# Minibinder variants against a DinB-like protein

The target is a DinB-like domain-containing protein from Acidobacteriota.

Target sequence: MQPGDSGRLQAAIALLEKTPKLLETLLEGVSEETFTWKPAPDRWSIAEVLKHLLGIDGVYTARAQRMLIEESPKFEKYDPAAASSETHSLRHSGEDDLVAFVEARGGTVAFLSMLPPSAGQRSAQHAEIGKFTLSEMLHEWANHDLGHLRQIAELFRAREFYLYAGSFQKYSNPKP

Starting binder sequence: MDGLEEFLEELEKLEEQGDEDVVEYLPGYLRLWDIYNEMSAEVRAIDDEEIKKEYKEILEILKKRLVQIQKEYIEKQNQ

Here is the predicted structure of the unmutated complex.
Amino acid sequence: MQPGDSGRLQAAIALLEKTPKLLETLLEGVSEETFTWKPAPDRWSIAEVLKHLLGIDGVYTARAQRMLIEESPKFEKYDPAAASSETHSLRHSGEDDLVAFVEARGGTVAFLSMLPPSAGQRSAQHAEIGKFTLSEMLHEWANHDLGHLRQIAELFRAREFYLYAGSFQKYSNPKP
Amino acid sequence: MDGLEEFLEELEKLEEQGDEDVVEYLPGYLRLWDIYNEMSAEVRAIDDEEIKKEYKEILEILKKRLVQIQKEYIEKQNQ
Repeated sequence: MQPGDSGRLQAAIALLEKTPKLLETLLEGVSEETFTWKPAPDRWSIAEVLKHLLGIDGVYTARAQRMLIEESPKFEKYDPAAASSETHSLRHSGEDDLVAFVEARGGTVAFLSMLPPSAGQRSAQHAEIGKFTLSEMLHEWANHDLGHLRQIAELFRAREFYLYAGSFQKYSNPKP
Repeated sequence: MDGLEEFLEELEKLEEQGDEDVVEYLPGYLRLWDIYNEMSAEVRAIDDEEIKKEYKEILEILKKRLVQIQKEYIEKQNQ
């Protein structure tokens, strides 16, 4: 195993562990109105982004498990409709969505932290991407987290701060 | 609290299995976390605060066990 391979796997896992902590800090005390506010009918609220992150945890965790067991398993395109139904049975608030994500990610990170360094070299095939490794998938997972962390921050900024900034609004680039 | 018996059964299976086969061990460990998270969601929905507190104490014991199992596994793999 190359030293860089082990360091890369751990770097991705470290970011995945930080995401729930960052979200808890950012969203502490946020009202239900802010959690569920949508900037437009076809745009997600903070709560909807949190549900999406939880669903993605399920997809990537299942893929990681298969990559450990099978030689180069084949994955199809992600089907949002099929994936969205399994994790929503008991939650009714944005705070519930946050807690559900935080707890699920805790188990996810515990699992990923137990992987041997060589696991990063396990491979799979994807209909659109072709061949990829577990390490690459974990990096994309971390990248995806950061994208949605930015998205949540923009929603919070748009709902709670930009509208009340008065003349300072001219400094916002991009505007929310 | 639904799920406690299932959790304990799966924990017993994991402990009897041992950690010699990583491919079989890690999925079982993840299943324990899945059961735990589902129980936690059910407990958050309980209206009676005294009952909720009692079940949260049980959940904390289970979570500590899951964390300890992970620590022990990592220590063995680093030897």

Every structure and outcome described here is a computational prediction, not a measurement.

## Step 1: Q70Y

Binder Q70, in helix 3, rests against target M114. Replacing it with tyrosine is a large predicted loss, so the starting design remains the incumbent. The variant cannot be placed reliably on the target, perhaps because a rigid ring needs more room than the flexible glutamine.

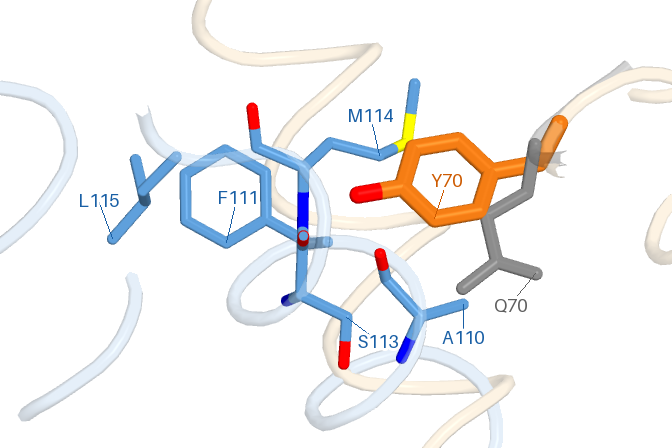
Q70Y overlaid on the earlier pose near target A110, S113 and M114, with the old side chain gray, the new one orange and target residues blue. Here and below, any dashes link polar atoms that lie close in one sampled model; a bond that most other predictions lack is treated as absent in the text.

## Step 2: V23I/L26H

In binder helix 2, V23 contacts target I69, and L26 lies against target F111 and M114. The double mutant scores far below the incumbent. Its binding mode is uncertain. Polar histidine on a hydrophobic patch seems a likelier cause than the conservative isoleucine, although neither is tested alone.

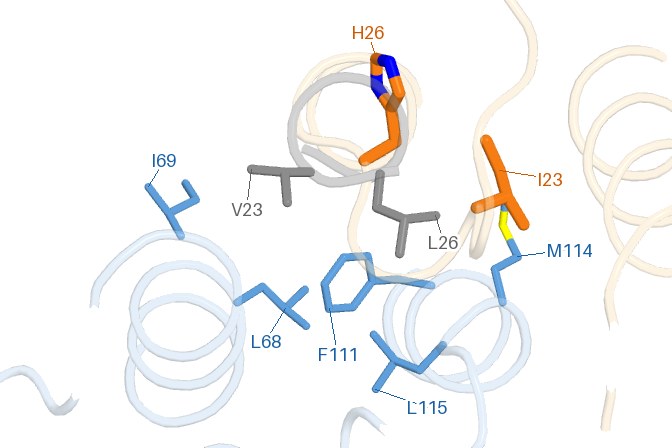
V23I/L26H overlaid on the earlier pose, with target I69, F111 and M114.

## Step 3: Y25W/E42D

Binder Y25 leans on target M114, while E42, farther along helix 2, only grazes target L90. Enlarging the first and shortening the second is predicted to be very damaging. No dependable complex emerges. Tryptophan may crowd the methionine, but its effect cannot be separated from that of the aspartate.

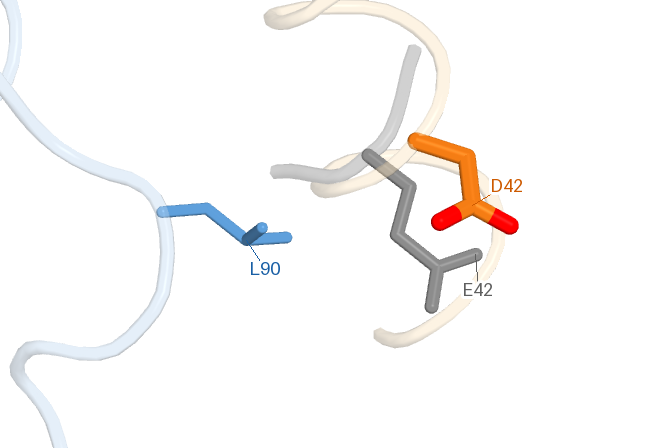
E42D overlaid on the earlier pose, beside target L90.

## Step 4: L26P

Proline replaces binder L26, the helix 2 leucine that covers target F111 and M114. The result is a large predicted loss, and the binder has no well-defined position. Proline lacks a backbone NH for helical hydrogen bonding, so it probably distorts the helix as well as removing hydrophobic bulk.

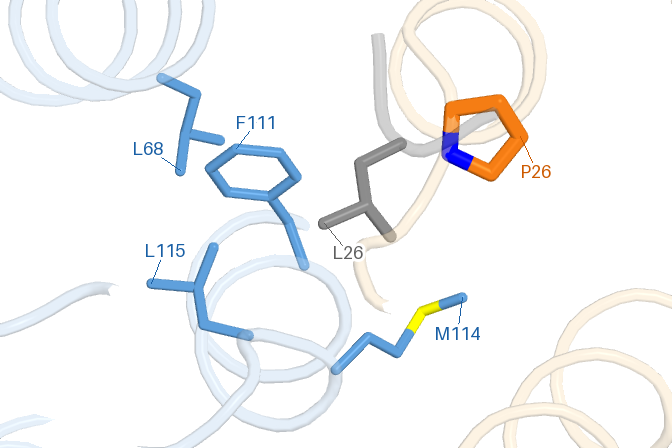
L26P overlaid on the earlier pose, among target L68, F111, M114 and L115.

## Step 5: N37W

Binder N37, in helix 2, makes only faint contact with target E103 and A104. With tryptophan here, the design scores far below the incumbent. The modelled arrangement is unreliable. Light contact need not mean spare room, and the indole may not fit against the target helix.

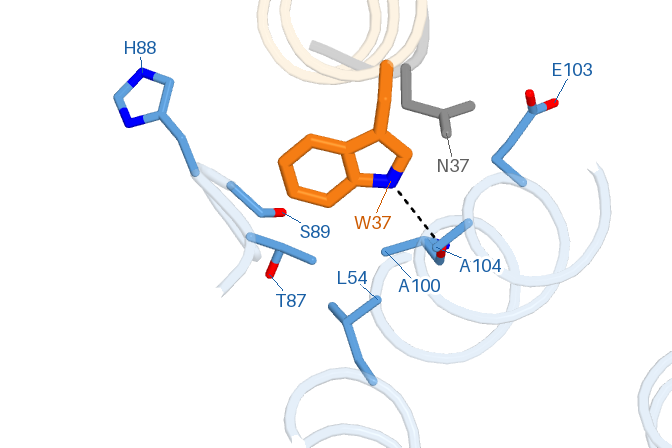
N37W with target residues including H88, A100, E103 and A104.

## Step 6: L30N/S40Y

Both mutations fall in binder helix 2, where L30 nestles against target T61, Q65 and F111, and S40 hydrogen-bonds to target E103. The pair is predicted to be damaging, and the starting design stays. No trustworthy pose results. Either a polar amide at a packing position or a bulky ring replacing serine could be responsible.

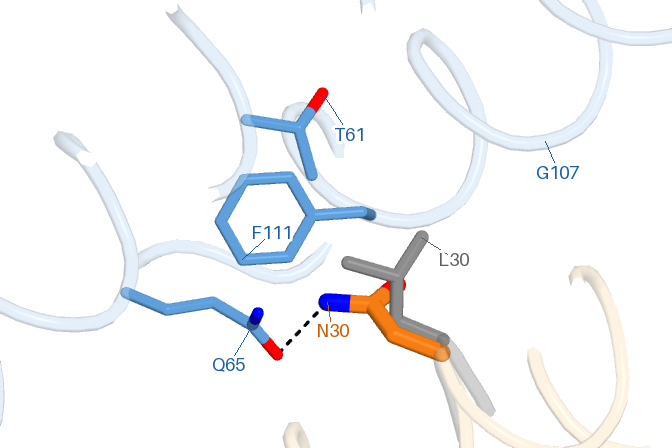
L30N with target T61, Q65, G107 and F111.

## Step 7: Y73F

Binder Y73, in helix 3, sits against target M114, and the mutation removes only its hydroxyl. This is a large predicted gain, and the variant becomes the incumbent. F73 keeps the methionine contact, while binder Q70 gains a hydrogen bond to target S113. A plain phenyl ring may suit this nonpolar spot by avoiding the cost of burying a hydroxyl, though the contacts hardly explain so large an effect.

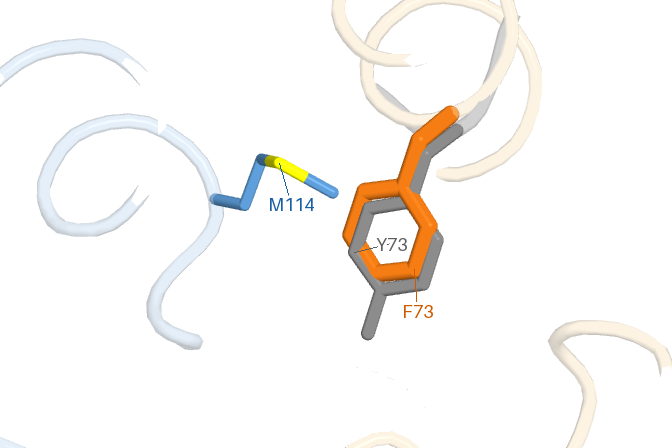
Y73F beside target M114.

## Step 8: N37V/R44F

In binder helix 2, N37 skims target E103 and A104, while R44 lies along target V99 and A100 and forms a salt bridge with E103. Making both hydrophobic scores far below the incumbent.

V37 remains in marginal contact, and F44 keeps only target V99. Binder S40 loses its hydrogen bond to target E103, binder Y36 gains one, and packing shifts elsewhere along the helix. Losing the salt bridge is a plausible cause, although the valine, a poor helix former, may contribute.

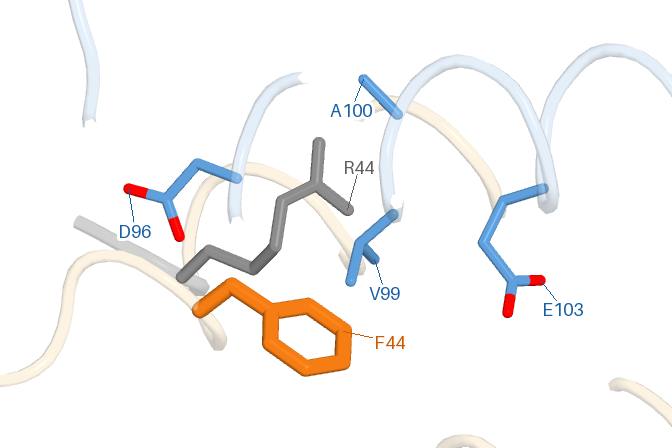
R44F with target D96, V99, A100 and E103.

## Step 9: V22P/Q70A

Binder V22, early in helix 2, brushes target M114 and P116. Binder Q70 contacts target A110 and M114 and hydrogen-bonds to S113. The two mutations are predicted to be tolerated, scoring about level with the incumbent, which is retained.

P22 makes no lasting contact, A70 still meets target M114, and binder I74 now packs against target S113 and M114. That packing may offset the missing hydrogen bond, and proline is generally easier to accommodate near the start of a helix.

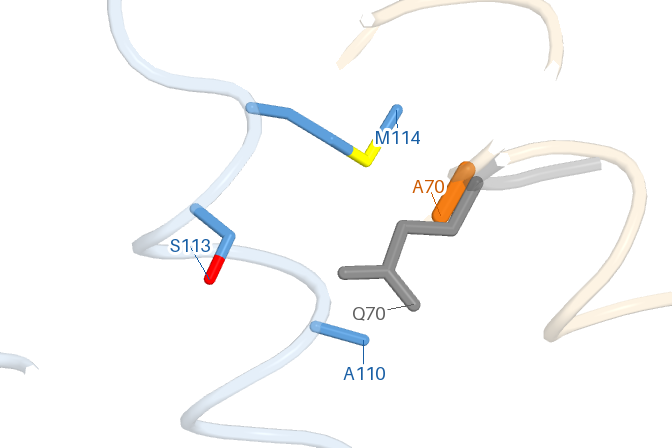
Q70A with target A110, S113 and M114.

## Step 10: N37H

Histidine replaces binder N37, which lies just within reach of target E103 and A104. A large predicted loss follows, with no convincing placement of the binder. Together with the tryptophan result, this suggests that even a modest ring fits poorly here.

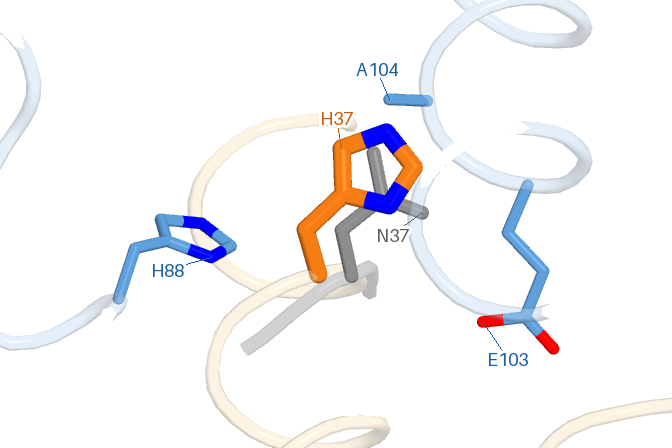
N37H with target H88, E103 and A104.

## Step 11: I74M

Binder I74, in helix 3, has only glancing contact with target S113 and M114. The methionine variant scores below the incumbent. M74 does pack against target M114, but binder W33 loses target A110, and binder Q70 loses its hydrogen bond to target S113. The longer side chain may improve local contact at the expense of the wider fit.

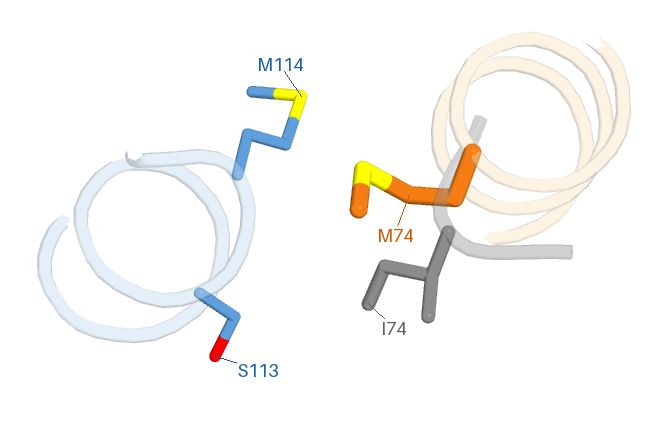
I74M beside target S113 and M114.

## Step 12: L26V/Y29V

In binder helix 2, L26 covers target F111 and M114, and Y29 covers target A110 and M114. Shrinking both to valine is predicted to be severely damaging. The complex is no longer modelled with confidence. Valine probably falls short of this hydrophobic surface, though each mutation's share is unknown.

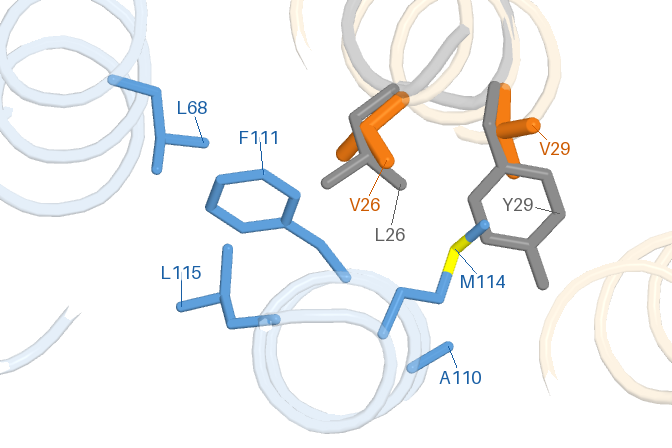
L26V/Y29V with target residues including A110, F111 and M114.

## Step 13: N37R

Binder N37, in light contact with target E103 and A104, becomes a long, positively charged arginine. The variant scores far below the incumbent. The binder adopts a different pose, in which R37 has no consistent target partner, so no salt bridge with E103 is established. As with tryptophan and histidine, excess size is a reasonable explanation.

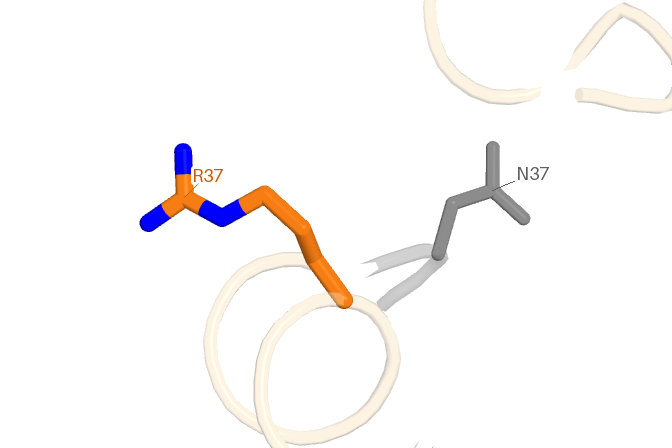
N37R with the old binder overlaid on the new pose and no target residue near enough to draw.

## Step 14: S40N/F73W

Binder S40, in helix 2, hydrogen-bonds to target E103, and binder F73, in helix 3, contacts target M114. Enlarging both brings a large predicted loss.

W73 retains the packing and adds a hydrogen bond to the backbone of target M114, but N40 scarcely reaches target E103. That glutamate now pairs with binder K63 instead of R44, and the bond from binder Q70 to target S113 disappears. The disrupted polar contacts seem to outweigh the new ones, with either mutation a possible cause.

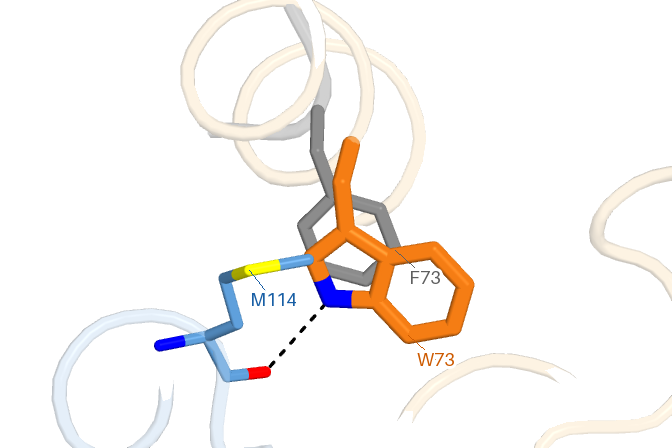
F73W beside target M114.

## Step 15: P27L

Binder P27 lies within helix 2 and only grazes target Q65. Leucine here is predicted to be advantageous, and it joins Y73F in the incumbent.

L27 packs against target Q65 and I69. Binder Y29 gains contact with target F111, binder N37 settles onto target E103, and binder Q70 moves its hydrogen bond from target S113 to the A110 backbone. Binder V23 and Y25 release target I69 and M114, respectively. Leucine likely helps by adding nonpolar surface and allowing a more regular helix.

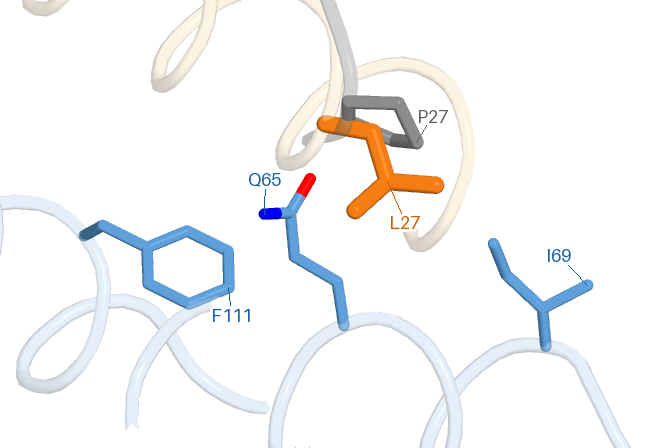
P27L with target Q65, I69 and F111.

## Step 16: E42Y

Tyrosine replaces binder E42, a helix 2 residue in marginal contact with target L90. The variant scores about the same as the incumbent and is not carried forward. Y42 makes no persistent contact with the target, which suggests that this position contributes little to the interface.

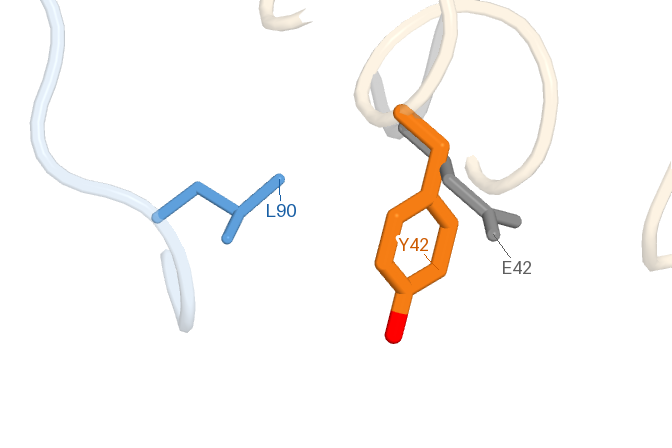
E42Y near target L90.

## Step 17: Y36R/V67Y

Neither binder Y36, in helix 2, nor V67, in helix 3, touches the target consistently. Mutating them together gives a large predicted gain, and both changes enter the incumbent.

R36 forms a salt bridge with target E103, while Y67 just reaches target G106 and A110. Binder N37 gains a hydrogen bond to the backbone of target E103, and binder R44 adds a salt bridge with target D96. Better charge pairing with this acidic patch is the likeliest explanation, but a contribution from Y67 cannot be excluded.

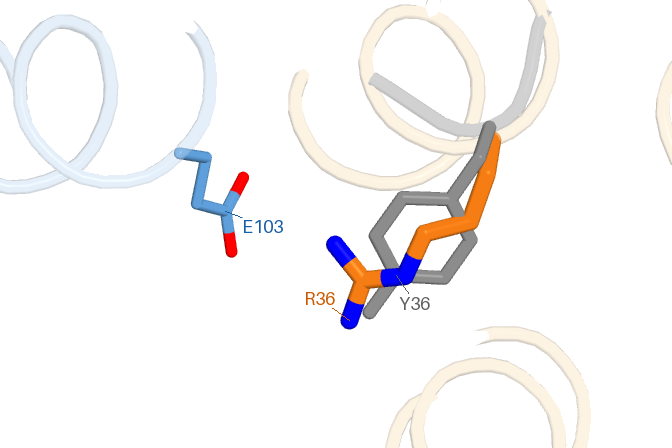
Y36R beside target E103.

## The resulting design

The best design overall carries P27L/Y36R/V67Y/Y73F. It scores far above the start, and its interface is predicted with confidence.

Final binder sequence: MDGLEEFLEELEKLEEQGDEDVVEYLLGYLRLWDIRNEMSAEVRAIDDEEIKKEYKEILEILKKRLYQIQKEFIEKQNQ

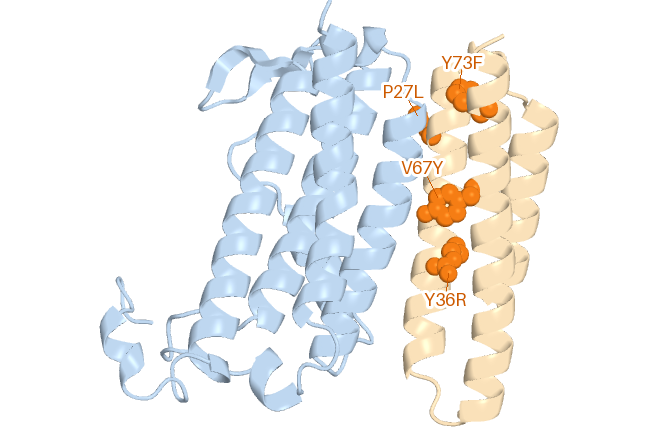
The whole final complex, with the target pale blue, the binder pale orange and side chains that differ from the start as orange spheres.

## What the predictions favor

The predictions favor broad hydrophobic cover over target A110, F111 and M114, supplied by binder L26, Y29, L30 and W33 in helix 2 and F73 in helix 3. Binder V23 and L27 extend the packing toward target Q65, L68 and I69. Phenylalanine is preferred to tyrosine at binder position 73, and leucine to proline at 27. Binder Q70 both packs and hydrogen-bonds here, although alanine is tolerated alongside V22P.

Around target D96 and E103, they favor positive charge and compact hydrogen-bonding groups: arginine at binder positions 36 and 44, asparagine at 37 and serine at 40.

They argue against larger side chains at binder position 37, tyrosine at 70, methionine at 74 and proline within the packing stretch of helix 2. With less certainty, because the evidence comes from paired mutations, they also disfavor smaller or more polar residues at 26, 29 and 30, tryptophan at 25 or 73, and replacements that break the links from binder S40 and R44 to target E103.